The starting design was a nanobody (VHH) modelled against an acyltransferase from Micrococcales, possibly a single domain of that enzyme. Numbering runs sequentially along each chain and follows no antibody scheme.

Target sequence: MEHRAPVFQNEGTIHFGDRAEFSGAEARSFIRAIGGAVIEVGNRSYMNSGVTLTAVERIVIGDDVKLGSFVAISDYGSHELFAGSGIVRAPVVIGNNVWIGRGSFVMPGVTIGDNSVIGAGSVVTKDIPANSVAFGSPARVTKTLPETSAPRR

Starting nanobody: DVQLQESGGGSVQAGGSLTLSCTASGLDVDSNAMGWYRQAPGKERELIATISSIGYPYYKDSVQGRFIITRDNTGDNTKSTVTLQMNRLKPEDTAVYYCNTFDQSSLTQTWGQGTRVTVSS

Predicted starting complex, target first:
């Protein structure tokens, strides 16, 4: 049986917590830590097919996160926004129990708070508070979820 | 037009503590992350700690548990102060520390002038 494992380019640190899982059913995922960058993925988090994580500084993904197919997360821009501006480099932080819908993009410097849900096909350009539903291009918060009553670990 | 004012650097013996402060003005506090980078002699600038506009801190592994970043938005939506409490300092923490803001709306970074921290054995 053919196994479609993620492709790793690790020039830094790539760390996965316990029971992190991947699917390659539709396409292989790409996990790249460039130039000493760090990618951390917490316990029980799941990455569906074709997920791309590319870090030149740091991408931190918490516990119990679900990344839909073809989600792309990058902590840098590929080009200067204007001459002399420098290339954007800003860490990305995804909290615990976050669900990011299929085909969404998370831009450099974004933090997504715990328990939030990002709708499919979204472009996340700003921080998303905890316990929120956001979607769109650019993503906007459309609903607040009840805080979980489950004990924290 | 974001303006940064850093303070708090200096010299300390190993095991000591220092607190860095950076006040940013002229920013939208809801769209800005803030953080600290450092650059030791002969090395590239490295990220040490950040705190998002929604208050999530992040720390480089080498400072986790020793450094504490906090953020206070002082009742004016255009000003934010970030503080880095540095405990149990080691000689390898010797560097110039730079305050940084990242504005998510414009994708613009602003850097402070740097403040020197020297930790002697």
């Amino acid at each position: 049986m053919e196994h479609r494992a993620p492709v790793f380019q690790n020039e830094g640190t790539i760390h996965f917590g316990d029971r992190a899982e991947f699917s390659g059913a539709e396409a292989r995922s790409f996990i790249r830590a460039i130039g000493g960058a760090v990618i951390e993925v917490g316990n029980r988090s799941y990455m569906n097919s074709g997920v791309t994580l590319t870090a030149v500084e740091r991408i931190v993904i918490g516990d119990d996160v679900k990344l839909g197919s073809f989600v792309a997360i990058s902590d840098y821009g590929s080009h200067e926004l204007f001459a002399g501006s420098g290339i954007v480099r800003a860490p990305v932080v995804i909290g615990n129990n976050v669900w990011i819908g299929r085909g969404s993009f998370v831009m450099p410097g974004v933090t997504i708070g715990d328990n939030s849900v990002i709708g499919a096909g979204s472009v996340v350009t700003k921080d998303i508070p905890a316990n929120s539903v956001a979607f769109g291009s650019p993503a906007r918060v459309t609903k607040t979820l009840p805080e979980t009553s489950a004990p924290r670990r | 037009d974001v303006q940064l004012q850093e303070s708090g650097g200096g010299s300390v013996q190993a095991g000591g503590s220092l607190t860095l402060s950076c006040t940013a003005s002229g920013l939208d506090v809801d769209s800005n992350a803030m953080g600290w980078y450092r650059q030791a002699p002969g090395k590239e600038r490295e990220l040490i700690a950040t705190i998002s506009s929604i208050g999530y801190p992040y720390y480089k592994d080498s400072v986790q548990g020793r450094f504490i970043i906090t953020r206070d938005n002082t009742g004016d939506n255009t000003k934010s102060t970030v503080t880095l409490q540095m405990n149990r300092l080691k000689p390898e923490d010797t560097a110039v520390y730079y305050c940084n803001t990242f504005d998510q709306s414009s994708l613009t970074q602003t850097w402070g002038q740097g403040t020197r921290v020297t930790v002697s054995s």

The nanobody sat across a patch of strands and loops. Its CDR2 reached from target Arg58 and Val60 to Thr111, Asp114, Asp127 and Pro129. CDR3 lay along target Val88 to Ala90, Pro108, Gly109 and Lys126, with Phe102 supplying nonpolar contact. In the framework, Leu47 rested on target Pro91, and Asp61 sat near the like-charged target Glu40.

All structures here were computed, as was every verdict on whether binding rose, fell or held steady. In each trial, a script made one substitution in the best design so far.

Trial 1 made Thr50Pro in CDR2, where the threonine only grazed target Pro91. The change was predicted to impair binding severely, and no reliable complex emerged. Proline lacks a backbone NH and restricts the chain, so it probably disturbed the strand leading into the loop.

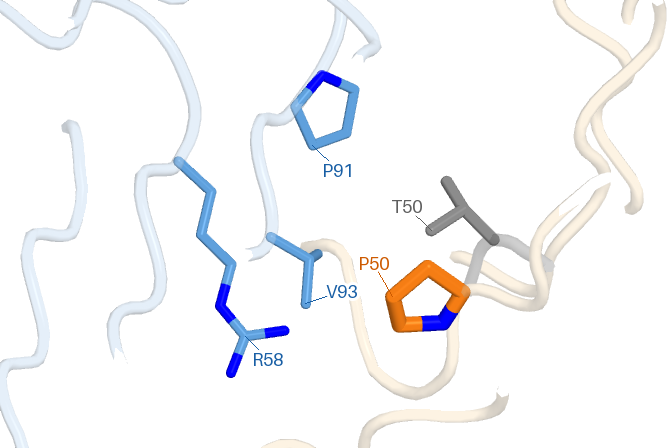
Thr50Pro near target Arg58, Pro91 and Val93, with the old side chain gray, the new one orange and target residues blue. Here and below, any dashes link polar atoms that lie close in one sampled model; some don't hold up in repeat predictions, and the text doesn't count them.

In trial 2, Gln109Arg replaced a CDR3 glutamine that hydrogen-bonded to the backbone of target Arg89. This was expected to help greatly and was carried forward. Arginine kept that bond and added a salt bridge to target Glu57, which binder Tyr37 now also hydrogen-bonded, while binder Tyr58 reached target Val93. A long, positive side chain plausibly suited the nearby acid.

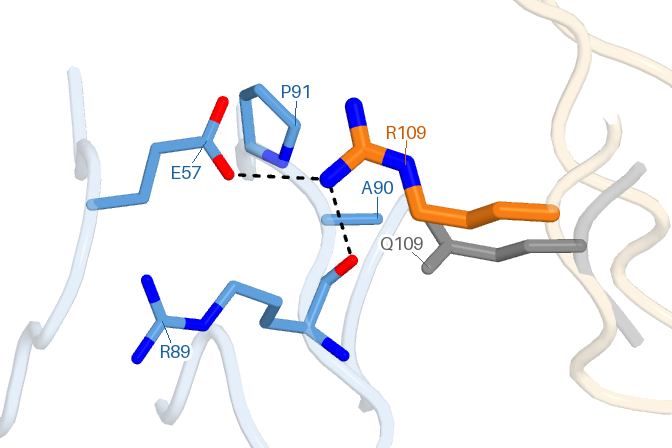
Gln109Arg with target Glu57, Arg89, Ala90 and Pro91.

Trial 3 tested Ser52Leu, at a CDR2 serine lying against target Thr111. Predicted binding was badly impaired, and the variant could not be placed with confidence. Leucine may simply have been too large for the space.

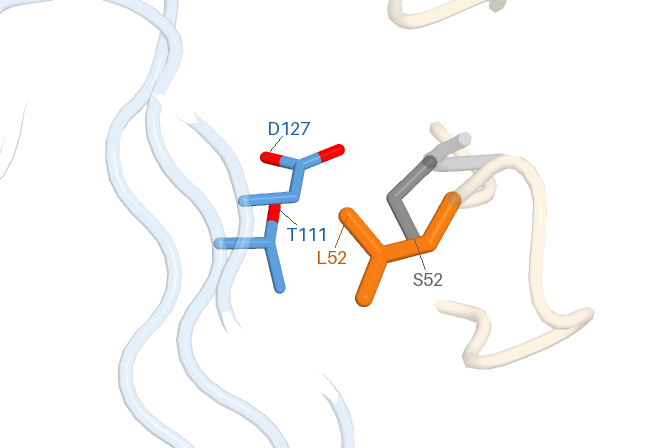
Ser52Leu beside target Thr111 and Asp127.

Gln104Glu, in trial 4, altered a CDR3 residue that touched target Lys126 and hydrogen-bonded to the Asp127 side chain and the backbones of Gly109 and Asp127. It was expected to hurt considerably. Glutamate kept only the Asp127 backbone bond and brought its charge close to that aspartate, so repulsion was the likely cause. Binder Ser105 also lost its bond to target Lys126, and Arg109 its salt bridge.

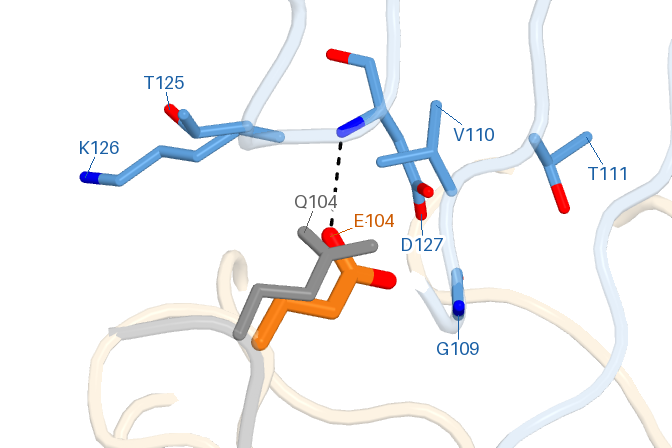
Gln104Glu among target Gly109, Lys126 and Asp127.

Trial 5 introduced Ile54Leu in CDR2, where isoleucine rested against target Asp127 and Pro129. The swap was predicted to impair binding. Leucine kept both contacts and added target Ile128, but binder Tyr56 lost its contacts with target Thr111 and Gly113 and its bond to the Asp114 side chain. Moving the branch point may have shifted how the loop sat.

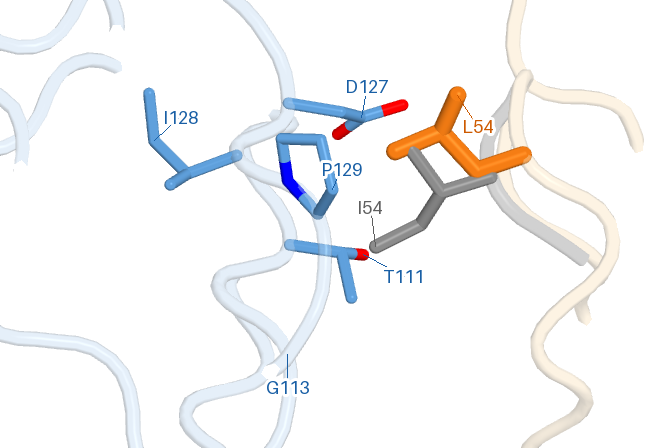
Ile54Leu with target Thr111, Asp127, Ile128 and Pro129.

In trial 6, Ser53Pro replaced a CDR2 serine that hydrogen-bonded to target Asp127 through both backbone and side chain. The prediction was a large impairment of binding, with no dependable model of the complex. Proline can donate neither bond, which probably cost the loop an anchor.

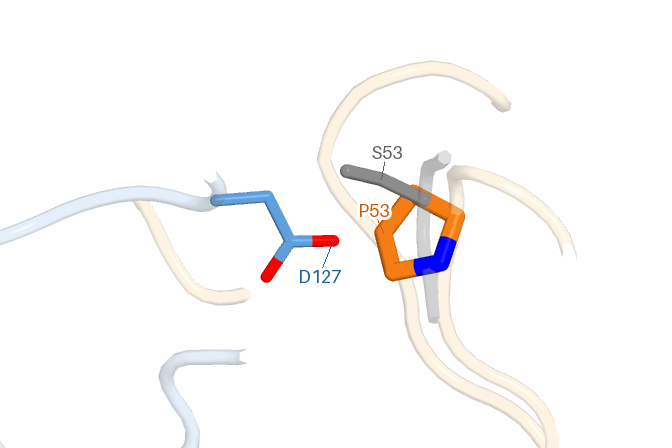
Ser53Pro next to target Asp127.

Trial 7 made Tyr58Met in CDR2. The tyrosine had hydrogen-bonded to target Arg58 and lain against it, Val60 and Val93. Methionine was predicted to improve binding and was kept. It touched the same residues plus target Pro91, and binder Asp61 gained a salt bridge to target Arg58, although binder Arg109 lost its bridge to Glu57. A flexible, nonpolar chain seemed to fit this largely hydrophobic patch better than the ring.

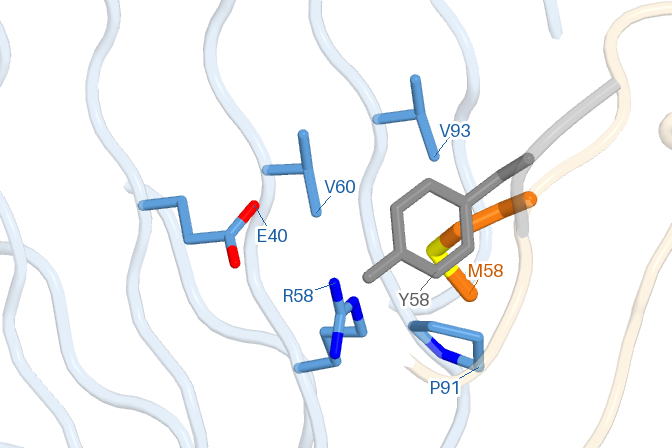
Tyr58Met against target Arg58, Val60, Pro91 and Val93.

Trial 8 tried Gln104Leu, at the glutamine bonded to target Gly109 and Asp127. Binding was predicted to stay about the same, and glutamine remained. Leucine lost the hydrogen bonds but settled against target Gly109 and Val110. Nonpolar contact apparently compensated, suggesting that glutamate's problem had been its charge more than the missing bonds.

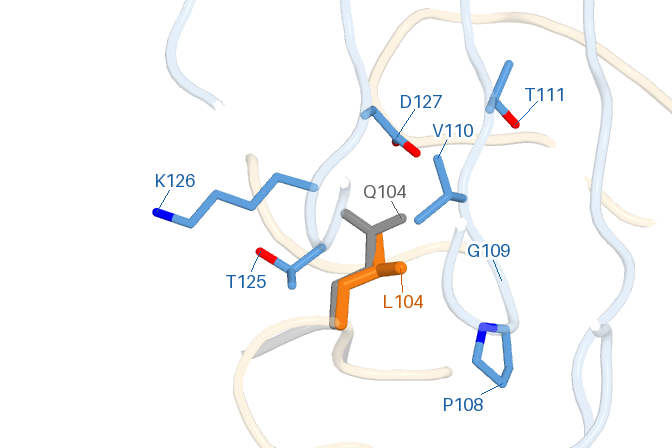
Gln104Leu with target Gly109, Val110, Lys126 and Asp127.

Ile54Leu returned in trial 9, now alongside Met58, with the isoleucine touching target Thr111, Asp127 and Pro129. The substitution was expected to hurt. Leucine traded Thr111 for Ile128, and a new bond from binder Tyr56 to the backbone of target Ala130 did not make up the difference. In both backgrounds, isoleucine's shape appeared to fit better.

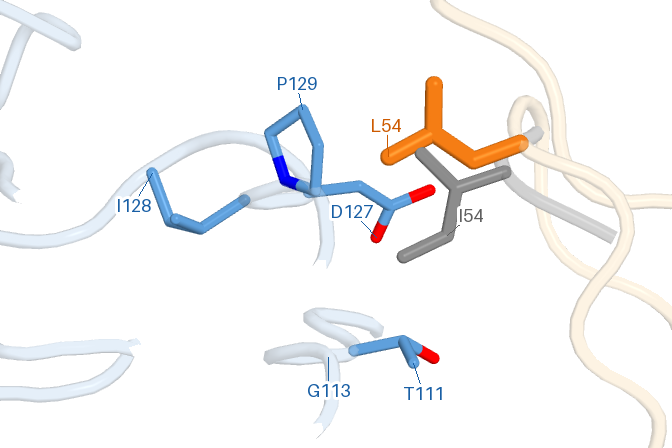
Ile54Leu near target Thr111, Asp127, Ile128 and Pro129.

Trial 10 moved to CDR1 with Val29Ser, where valine had no lasting contact with the target. Predicted binding was essentially unchanged, and the substitution was not kept. Serine made no lasting contact either, as might be expected away from the interface.

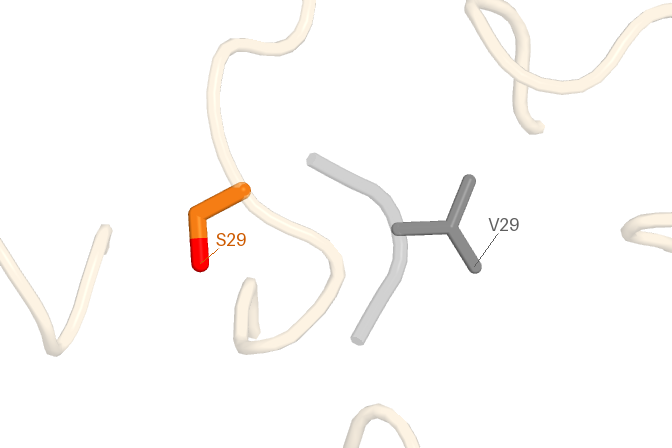
Val29Ser, with the old binder laid onto the new pose and no target residue close enough to draw.

In trial 11, Tyr56Asn replaced a CDR2 ring that spanned target Thr111, Gly113 and Asp114 and hydrogen-bonded to the Asp114 backbone. It was predicted to impair binding. Asparagine touched only Thr111, probably being too short to reach the rest.

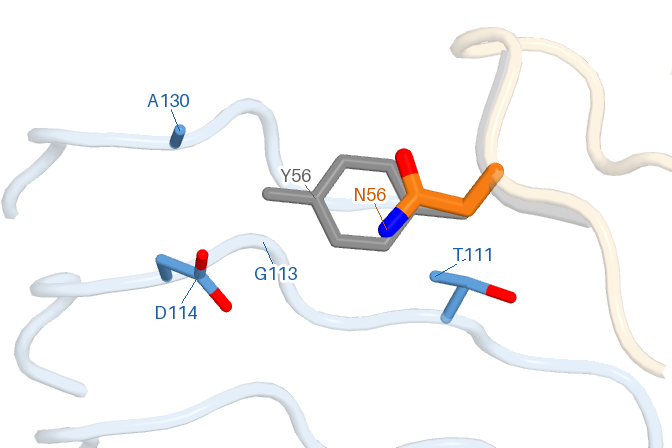
Tyr56Asn with target Thr111, Gly113 and Asp114.

Trial 12 made Leu107Phe in CDR3, where leucine contacted target Leu81 and Val88. This was expected neither to help nor to hurt appreciably, so leucine stayed. Phenylalanine kept both contacts and added target Met107, but the extra nonpolar surface seemed to bring little.

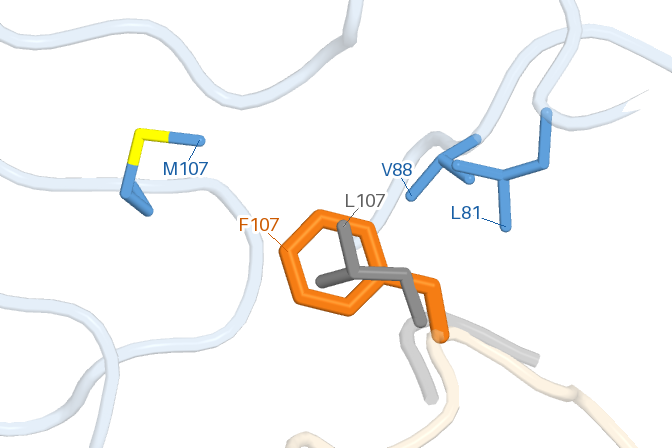
Leu107Phe beside target Leu81, Val88 and Met107.

Trial 13 changed the same leucine, still against target Leu81 and Val88, with Leu107Arg. Arginine was predicted to improve binding, and this became the best design so far. It left those partners, lay along target Met107 and Pro108, and hydrogen-bonded to the backbones of Pro108 and Thr125. The gain plausibly came from reaching backbone carbonyls with donors that leucine and phenylalanine lack.

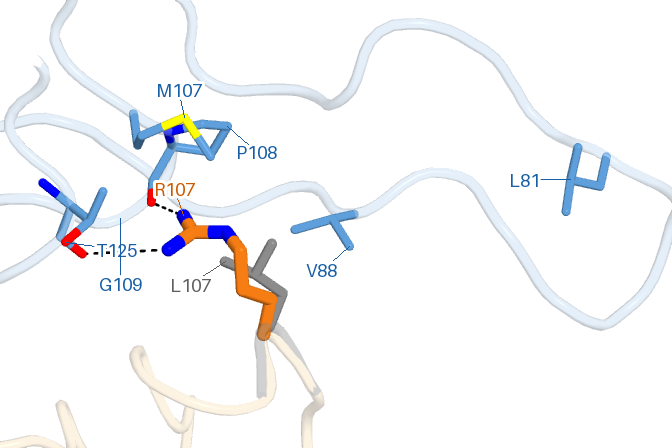
Leu107Arg among target Leu81, Val88, Met107, Pro108 and Thr125.

Ser53Tyr, in trial 14, revisited the serine bonded to target Asp127. The change was expected to hurt. Tyrosine only brushed the aspartate, though binder Ser31 gained contact with target Lys126. As with proline, losing the serine's bonds was the likely cost, and a hydroxyl on a much longer side chain was no replacement.

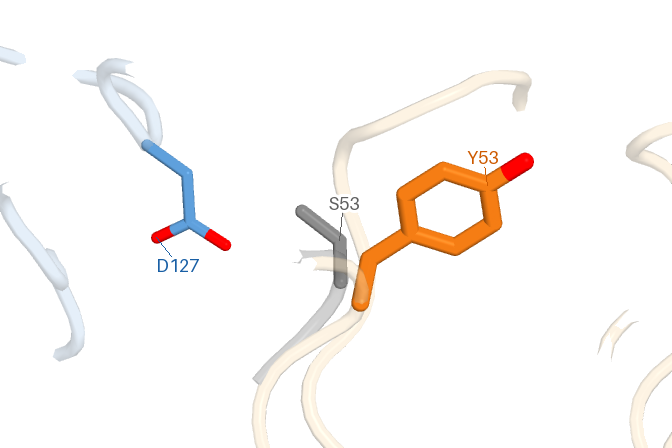
Ser53Tyr next to target Asp127.

Trial 15 tested Tyr56Ser. The tyrosine covered target Thr111, Gly113 and Asp114, now bonding to both the backbone and side chain of Asp114. Predicted binding was impaired. Serine scarcely reached even Thr111, which, together with the asparagine result, suggested that the position needed the ring's length and breadth.

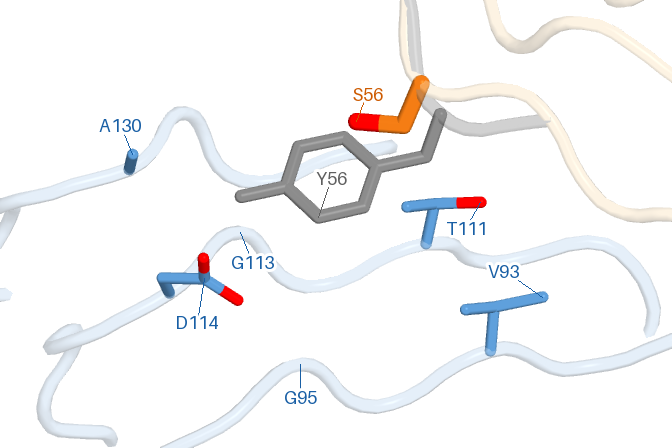
Tyr56Ser with target Thr111, Gly113 and Asp114.

Trial 16 repeated Gln104Leu with Arg107 in place, the glutamine still bonded to target Gly109 and Asp127. No real change in binding was predicted, and glutamine was retained. Leucine contacted target Gly109, Val110 and Lys126, again apparently making up for the lost hydrogen bonds.

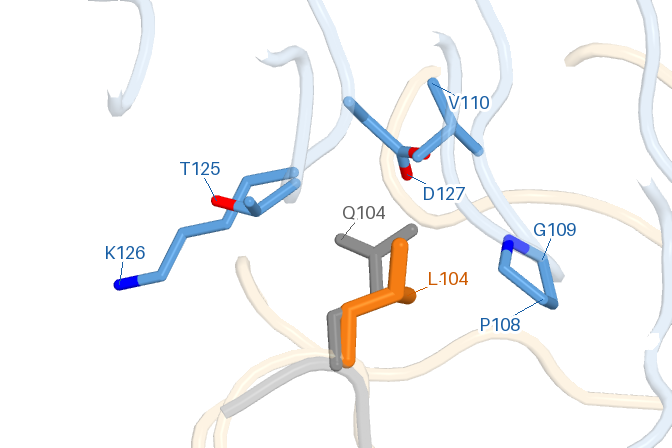
Gln104Leu near target Gly109, Val110, Lys126 and Asp127.

In trial 17, Arg109Leu replaced the arginine whose remaining contact was its hydrogen bond to the backbone of target Arg89. Leucine was expected to hurt. It touched target Val88 but lost that bond. Since the original glutamine had also made the bond, arginine's advantage may have included its charge near target Glu57, even without a steady salt bridge.

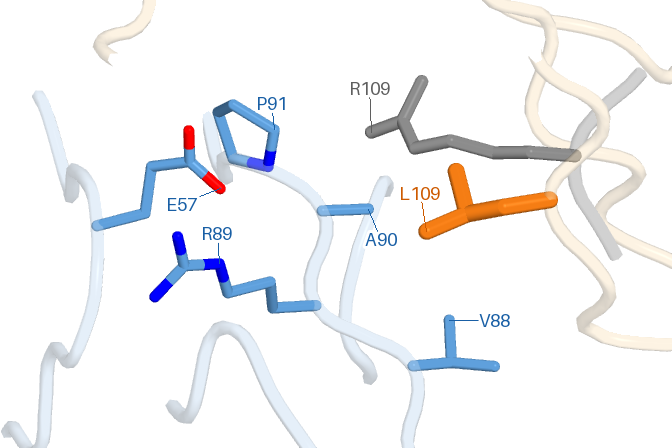
Arg109Leu with target Glu57, Val88 and Arg89.

Trial 18 made Ser52Asp, at the serine resting on target Thr111. This was predicted to impair binding sharply, and no trustworthy placement was found. Aspartate may have been repelled by target Asp127, but leucine's similar result pointed to limited room as the shared explanation.

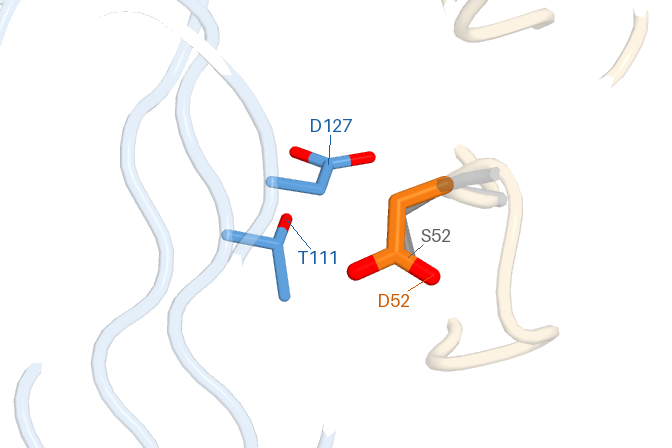
Ser52Asp near target Thr111 and Asp127, with the variant laid onto the earlier design's pose.

The best design overall was the one from trial 13, carrying Tyr58Met/Leu107Arg/Gln109Arg. It was predicted to bind far better than the start, and its interface was modelled with confidence.

Final nanobody: DVQLQESGGGSVQAGGSLTLSCTASGLDVDSNAMGWYRQAPGKERELIATISSIGYPMYKDSVQGRFIITRDNTGDNTKSTVTLQMNRLKPEDTAVYYCNTFDQSSRTRTWGQGTRVTVSS

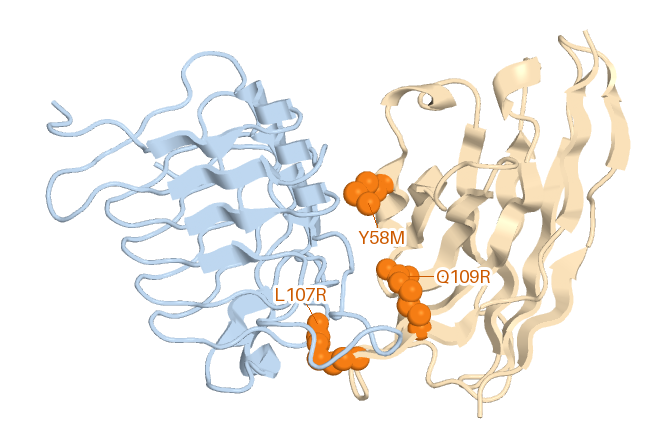
The whole final complex, with the target pale blue, the binder pale orange and the side chains that differ from the start as orange spheres.

For this target, the predictions favored a closely fitted CDR2: small Ser52 against target Thr111, Ser53 bonding to Asp127, Ile54 beside Pro129, Tyr56 reaching Asp114, and a flexible, nonpolar Met58 over Val60, Pro91 and Val93. In CDR3 they favored long, positive hydrogen-bond donors at binder positions 107 and 109, facing the target backbone at Pro108, Thr125 and Arg89, with Glu57 near the second arginine. Position 104 accepted either of the uncharged residues glutamine and leucine. Binder Tyr37, Leu47, Asp61, Phe102 and Ser105 also contributed contacts but were never varied. The predictions argued against proline at binder positions 50 and 53, larger side chains at 52 and 53, short ones at 56, leucine at 54 or 109, and acids close to target Asp127.